A tryptophan on one of the target's strands offers a broad aromatic face and a hydrogen-bond donor at the site this 71-residue minibinder was modelled against. The target was the co-chaperonin GroES from an unclassified Nitrospirota bacterium. Nothing was assayed: every structure and every effect on binding here is a model's prediction.

Target sequence: MKIRPLNDWVLIKPEPSENRSSGGILIPDSAKEKPTRGIVVAAGRGCYEEERDKKGNLTGEKKFIKIEVKPDDKILFRRFGVDEVKVKGEEFVMVRERDILGTL

Starting binder: GIDFDELYEKYGDDLKEYEDELEDLFNNPNHIIEVEIDEASKRDVLFIYVYDKDKPDDDPDIYLAPIKKKG

Predicted complex (target, then binder):
Amino acid sequence: MKIRPLNDWVLIKPEPSENRSSGGILIPDSAKEKPTRGIVVAAGRGCYEEERDKKGNLTGEKKFIKIEVKPDDKILFRRFGVDEVKVKGEEFVMVRERDILGTL
Amino acid sequence: GIDFDELYEKYGDDLKEYEDELEDLFNNPNHIIEVEIDEASKRDVLFIYVYDKDKPDDDPDIYLAPIKKKG
Repeated sequence: MKIRPLNDWVLIKPEPSENRSSGGILIPDSAKEKPTRGIVVAAGRGCYEEERDKKGNLTGEKKFIKIEVKPDDKILFRRFGVDEVKVKGEEFVMVRERDILGTL
Repeated sequence: GIDFDELYEKYGDDLKEYEDELEDLFNNPNHIIEVEIDEASKRDVLFIYVYDKDKPDDDPDIYLAPIKKKG
């Protein structure tokens, strides 16, 4: 069995955030919107973009832009606006490759 | 199984970006395709299950396509 996002979507297993203290008090509101670490579980093939000539007119042809991330890559991504998804009871997130900030 | 026209009738504009890959999946005469939708935090996710007619006991390949929520 094989699972894969379409186009430039990437399926990520996010790393759990550290959400404890010795006193049981969680303290940082400033952690909101921070980049999140995760591991790529599956990646799309990429997507087609329409080609334009030097004048900006559509040529009627498409160029395939291959996705660069691959399974098992360790990545940073923006957590804001991610799509959470369950696959066979396990929770993942999906992002577009453009929302991946970098590999670690 | 569902065919391409039925899928597009139901999800239309949301599937436009995936059209090239979906056409490849539906144009294979060995494919039997089933779909289901699952909720996500911001979008729904379309699960596309692709079965091979020649291998009925095999697990399907699963493709994931986030789409915009309706409503």

In the starting model, the binder's third strand paired with the target's backbone at K2, R4 and L6. Binder Y18 and P66 touched that tryptophan, target W9, while binder E21, on the second helix, formed salt bridges with target R4 and R45. A binder loop reached target D83, and the second strand lay against target V85, V87 and M94. A script chose the edits, which are numbered on the binder, and each variant was made from the running best.

Y18H+A40F made predicted binding weaker. Binder Y18 had touched target L6, N7 and W9 and hydrogen-bonded to W9, whereas the smaller, more polar histidine reached only L6. F40 shifted from target D83 to E84 and V85. Leaving the tryptophan less covered was a plausible cost, though the edits were not tested separately.

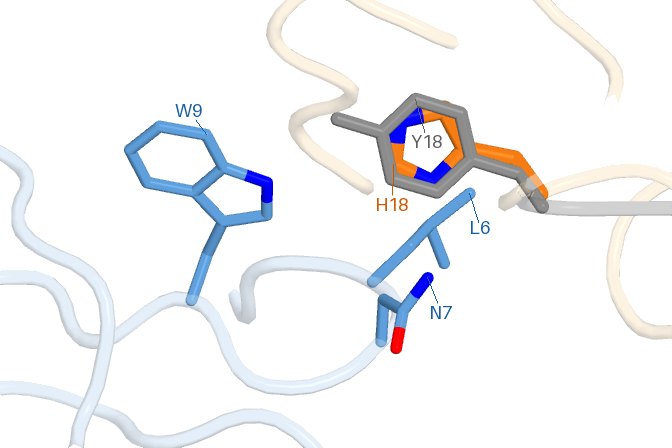
Y18H beside target L6, N7 and W9, with the old side chain in gray, the new one in orange and target residues in blue. Only one of the repeated predictions is pictured each time, with dashes for its possible hydrogen bonds; a bond that most other predictions lack is treated as absent in the text.

Y18F+D24L: predicted binding held steady versus the running best. Phenylalanine gave up the hydrogen bond to target W9 but still lay against L6, N7 and W9, suggesting that the ring mattered more than the hydroxyl. Binder D24 had only grazed target R45, so leucine had little to lose there. With no gain, the starting design stayed.

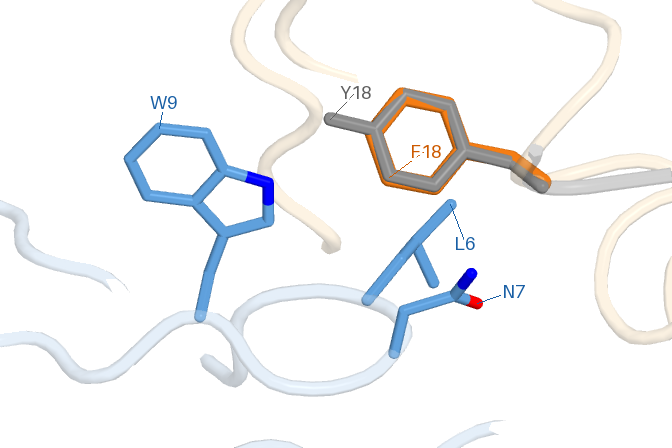
Y18F with target L6, N7 and W9.

Predicted affinity after E39R+D61N+I62Y+L64F stood below that of the running best. Locally there were gains: binder N61 hydrogen-bonded to the backbone of target K2, Y62 reached target K88, and F64 added target R4 and P5. Position 39 stayed out of contact. However, binder K42 left target G81, and R43 lost its backbone bond to target D83. Bulkier strand residues may have shifted the binder at that loop's expense.

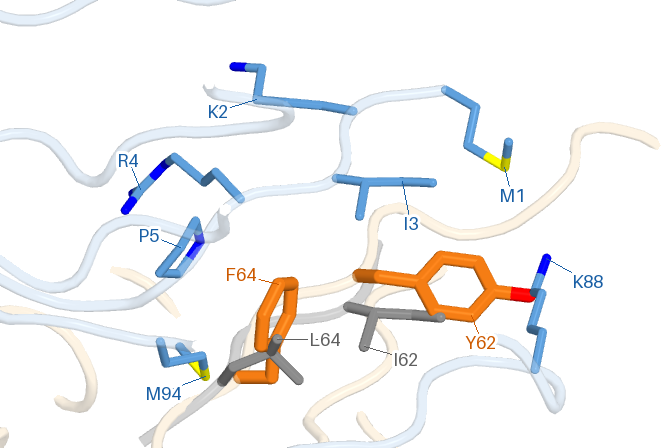
L64F and I62Y with target M1, K2, I3, R4, P5, K88 and M94.

After Y18F+E21R+R43E+Y63R, the binder was expected to bind more loosely. Binder R21 lost the glutamate's salt bridges to target R4 and R45, E43 lost the arginine's bridge to target D83, and R63 put positive charge beside target R4. Even F18 now only brushed target L6. New salt bridges from binder E17 and D20 apparently could not offset charges that clashed with the target's own.

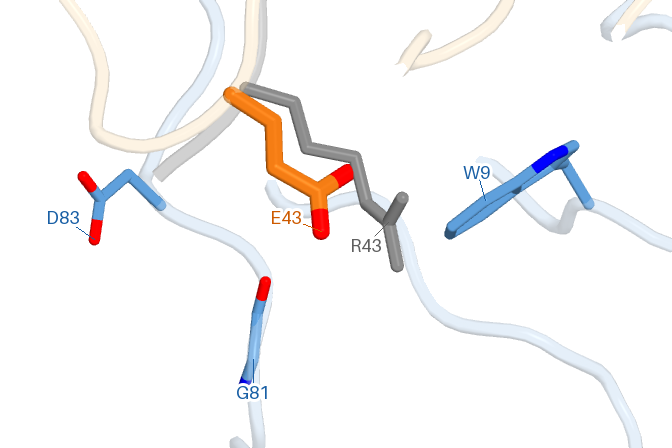
R43E with target W9, G81 and D83.

The K42H+V45I variant was a stronger predicted binder than the running best, and replaced it. Binder H42 kept the contact with target G81 and added a backbone hydrogen bond to target D83. I45 touched target V85 and M94 as valine had, with an extra carbon that may have filled this greasy patch better. Either edit could have supplied the gain.

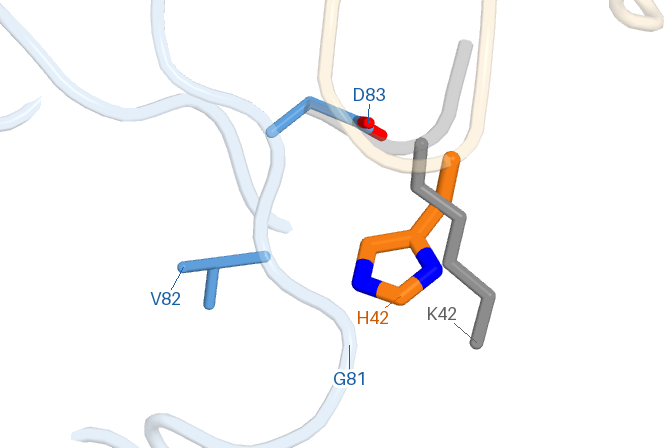
K42H with target G81, V82 and D83.

The L22I+D38H+I62K+P66S variant was a drop, predicted to bind far worse. The model could not place it reliably, so only the old contacts offered clues. Binder I62 had rested against target I3, P66 against target W9 and M94, and L22 against target L6, while D38 hardly reached the target. Putting lysine and serine on nonpolar surfaces was the likeliest problem.

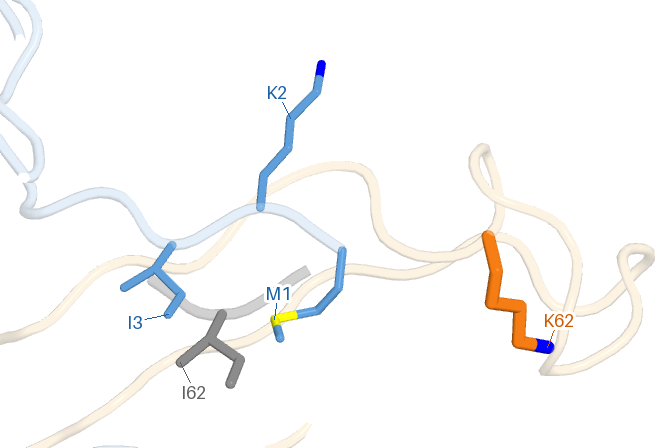
I62K, laid onto the earlier design's pose, with target M1, K2 and I3.

D24Q+L64Y made predicted binding much weaker. In the running best, binder D24 had formed a salt bridge with target R45, which neutral glutamine lost. Y64 kept the strand pairing but traded target L11 for R4 and P5, and binder F47 came away from target V85 and V87. A large ring with a hydroxyl probably fitted poorly where leucine had sat.

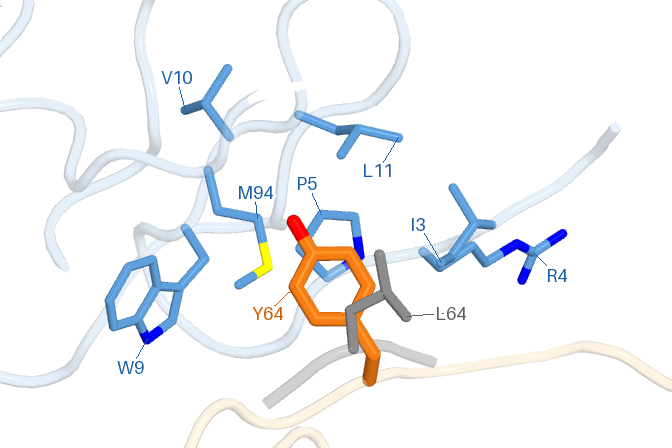
L64Y with target I3, R4, P5, W9, L11 and M94.

E17M+D38P: predicted binding deteriorated versus the running best. Binder M17 kept the backbone bond to target N7 and removed a like-charge approach to target D8, but forfeited the salt bridge to target R96. That looked like a poor trade. P38 made no lasting contact, though proline could have distorted its strand, and binder A40 and H42 lost some packing nearby.

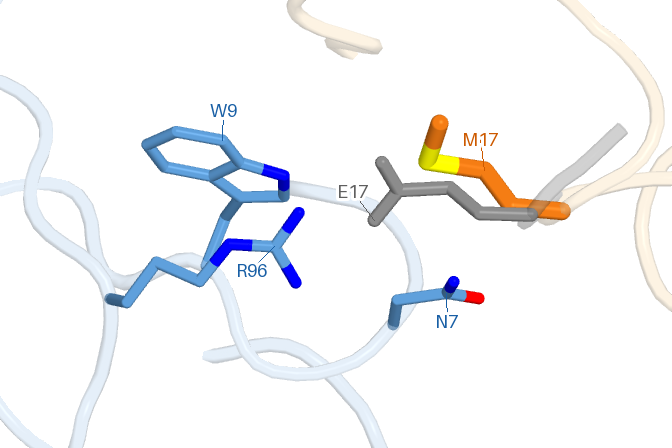
E17M with target N7, W9 and R96.

Predicted affinity after D61R+Y63A stood level with that of the running best, which was retained. Binder R61 still touched target K2 but lost the hydrogen bond to its backbone. A63 kept target L6 and let go of R4. These side chains seemed dispensable, perhaps because the strand pairing ran through the backbone of binder residues 62 and 64.

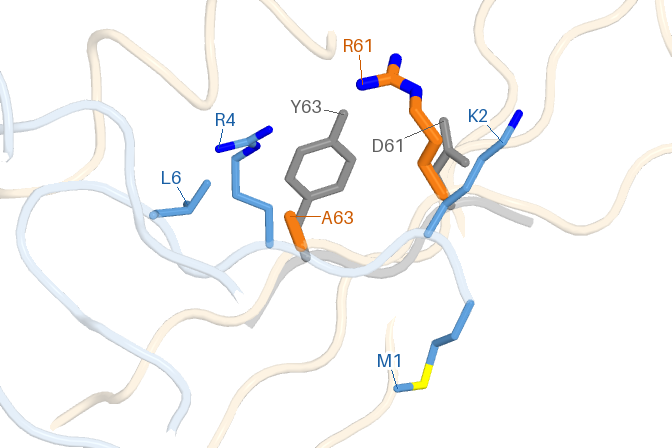
Y63A and D61R with target M1, K2, R4 and L6.

After E17D+Y18W+E21R+P66E, the binder was expected to bind far more loosely, and no trustworthy complex emerged. Binder R21 would have faced target R4 and R45, and E66 would have put charge against target W9 and M94. The acid at 17 was also shortened and the ring at 18 enlarged, so the blame could not be narrowed down.

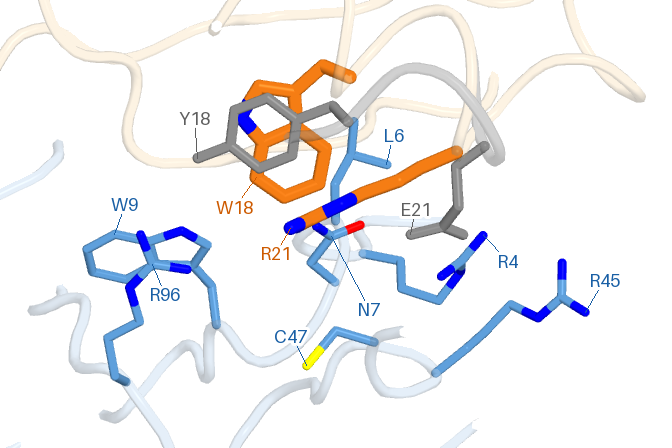
E21R and Y18W, laid onto the earlier design's pose, with target R4, L6, N7, W9, R45 and R96.

The D3T+F4Q+D24E+R43H variant was a stronger predicted binder and became the running best. Binder H43 kept the packing with target W9 and D83 and the backbone bond to D83, while a hydrogen bond replaced the arginine's salt bridge. The longer E24 preserved the bridge to target R45, and binder Y63 gained a hydrogen bond to target K2. Positions 3 and 4 were off the interface before and after. With contacts so similar, the source of the gain was unclear.

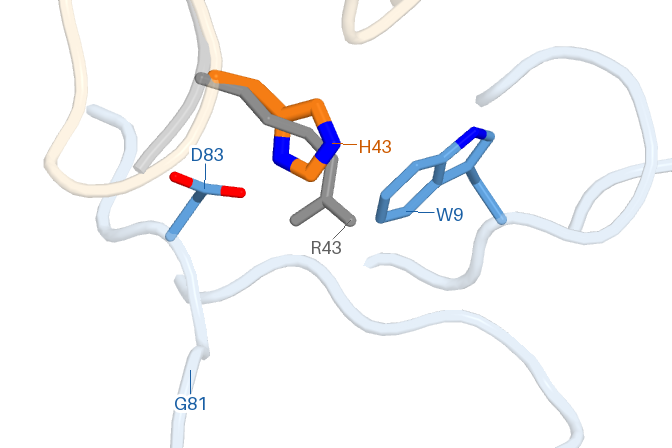
R43H with target W9, G81 and D83.

The Y18L+L22K+H43Y+A65L variant was a drop, with far worse computed binding. Binder L18 touched only target L6, leaving N7 and W9, and neighbouring E17 lost its hold on target N7 and R96. Y43 stayed on target W9 but lost the side-chain bond to D83. K22 made no lasting contact, and L65 still met target L6. The surface around the tryptophan appeared to have loosened.

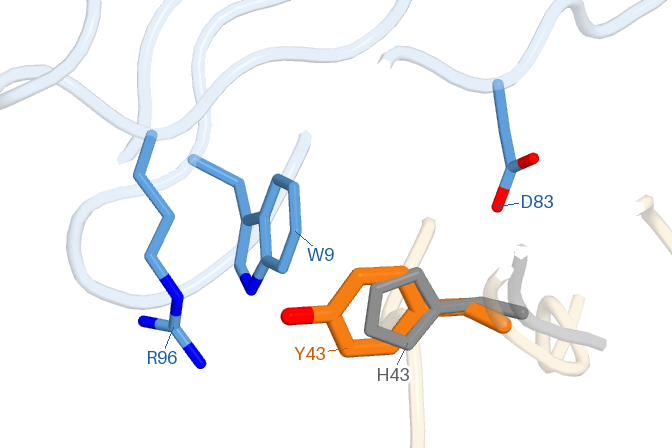
H43Y with target W9, D83 and R96.

Y18V+E21Q+H43M+P66V made predicted binding much weaker. Binder V18 and Q21 each retained only target L6, so the ring against W9 and the salt bridges to R4 and R45 went together. M43 left target W9 and no longer hydrogen-bonded to D83, while V66 kept proline's partners. Glutamine's similar shape apparently could not stand in for glutamate's charge, though the other losses confounded this.

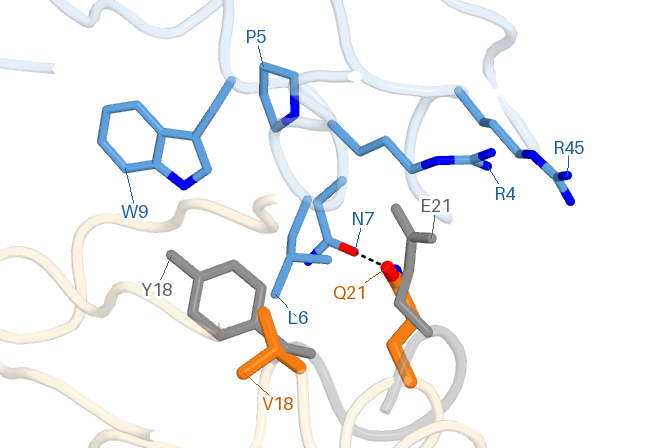
E21Q and Y18V with target R4, P5, L6, N7, W9 and R45.

Y18A+S41A: predicted binding deteriorated sharply versus the running best. Binder A41 kept serine's backbone bond to target D83. A18, however, lost target N7 and W9, and binder E21 lost its bond to the backbone of N7. Although not isolated, removing the aromatic ring was the likelier cause, in line with the histidine, leucine and valine variants.

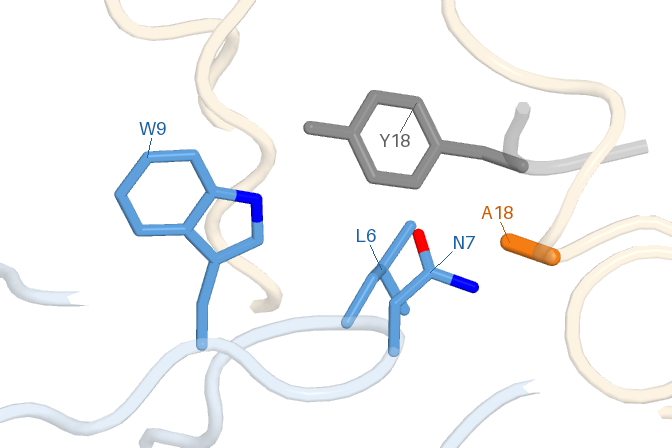
Y18A with target L6, N7 and W9.

Predicted affinity after N27D+K55H stood level with that of the running best, so neither edit was carried forward. Both positions lacked lasting target contacts before and after, which probably explained why their altered charges mattered so little.

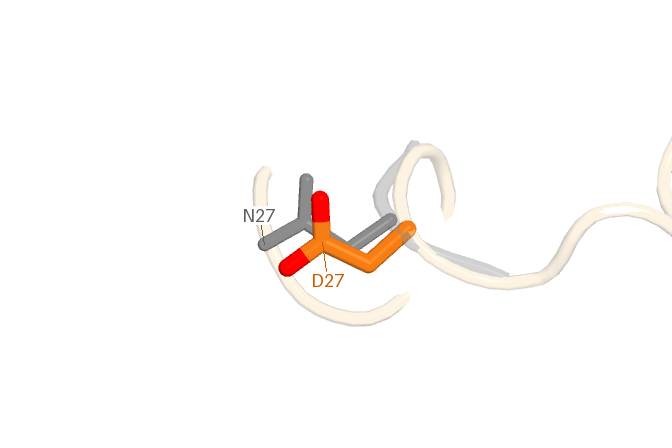
N27D, with no target residue close enough to be drawn.

After D20Y+I48L, the binder was expected to bind as before, and the running best stayed. Binder Y20 lay against target Y48, as aspartate had, and added a hydrogen bond to target K62. Binder residue 48 only skimmed target L6 either way. The added bond may have been too exposed to water to pay off.

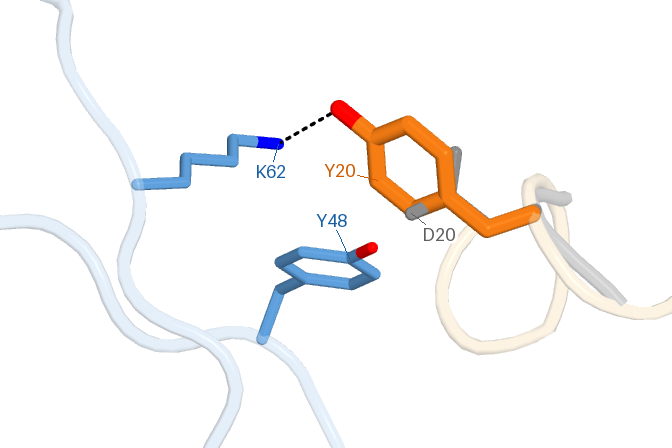
D20Y with target Y48 and K62.

The E17Y+E21H+A40L+I48L variant was a weaker predicted binder than the running best. Binder Y17 hydrogen-bonded to target D8 and leaned on N7 and R96, L40 added target V85, and L48 was out of contact. But the salt bridge to target R96 was gone, and binder H21 lost those to target R4 and R45. The new packing seemed a poor substitute for the acids.

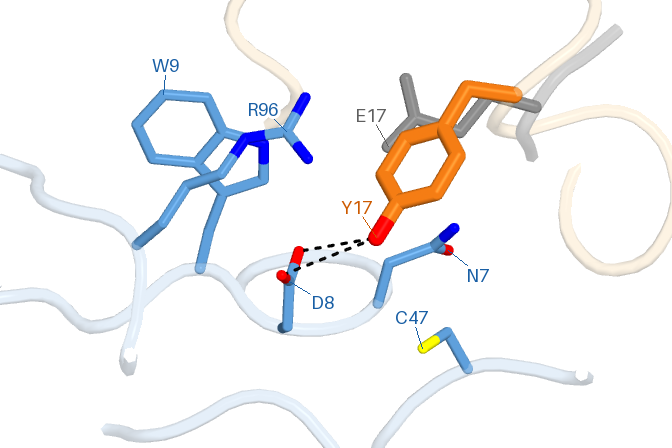
E17Y with target N7, D8, W9 and R96.

The E17R+L22Y+D61S+A65V variant was a drop, predicted to bind far worse. Binder R17 kept the backbone bond to target N7 but turned the attraction to target R96 into a like-charge approach. S61 lost the hydrogen bond to target K2, Y22 made no lasting contact, and V65 still touched target L6. The charge reversal was the clearest suspect, though bulk at 22 and 65 may have contributed.

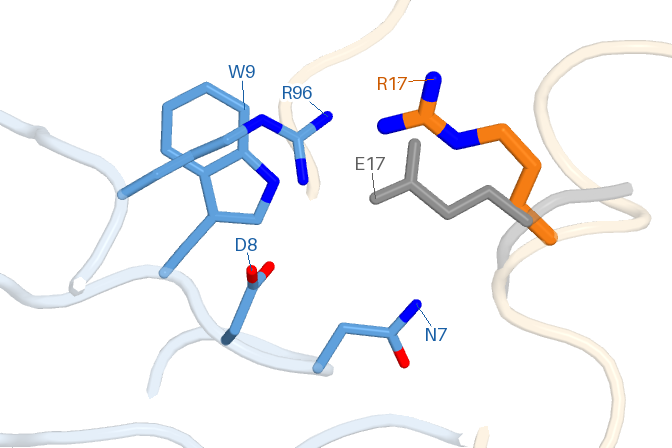
E17R with target N7, D8, W9 and R96.

The best design overall carried K42H+V45I and D3T+F4Q+D24E+R43H. Its predicted binding was far better than the starting design's, and its interface was modelled with confidence.

Final binder: GITQDELYEKYGDDLKEYEDELEELFNNPNHIIEVEIDEASHHDILFIYVYDKDKPDDDPDIYLAPIKKKG

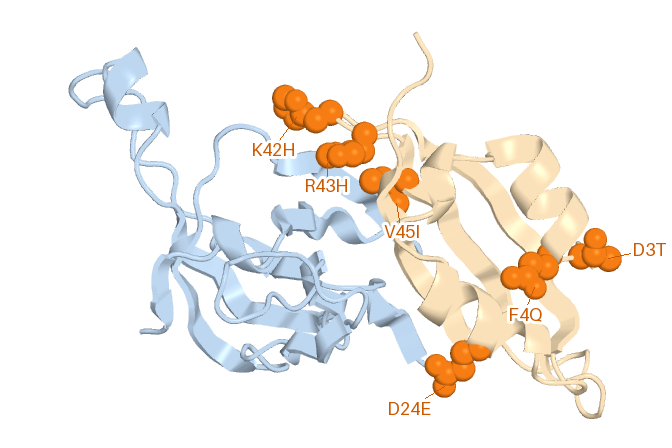
The final complex, with the target in pale blue, the binder in pale orange and side chains that differ from the start as orange spheres.

For this target, the predictions favored a binder strand paired with the backbone of target K2, R4 and L6, carrying aliphatic side chains at binder 62 and 64 and proline at 66 against target W9 and M94. They favored tyrosine or phenylalanine at binder 18 to cover target L6, N7 and W9, and nonpolar residues at binder 45 and 47 for target V85, V87 and M94. The target's arginines called for acids: binder E17 for R96, E21 for R4 and R45, and E24 for R45. The best design held target D83 through the backbone of binder 41 to 43, with histidines at 42 and 43, while binder 20, 61 and 63 looked more forgiving.

Changes to avoid, all inferred from combined edits, were small or aliphatic residues at binder 18, neutral or positive ones at 17 and 21, bulky rings at 64, and charged or polar ones at 62 and 66.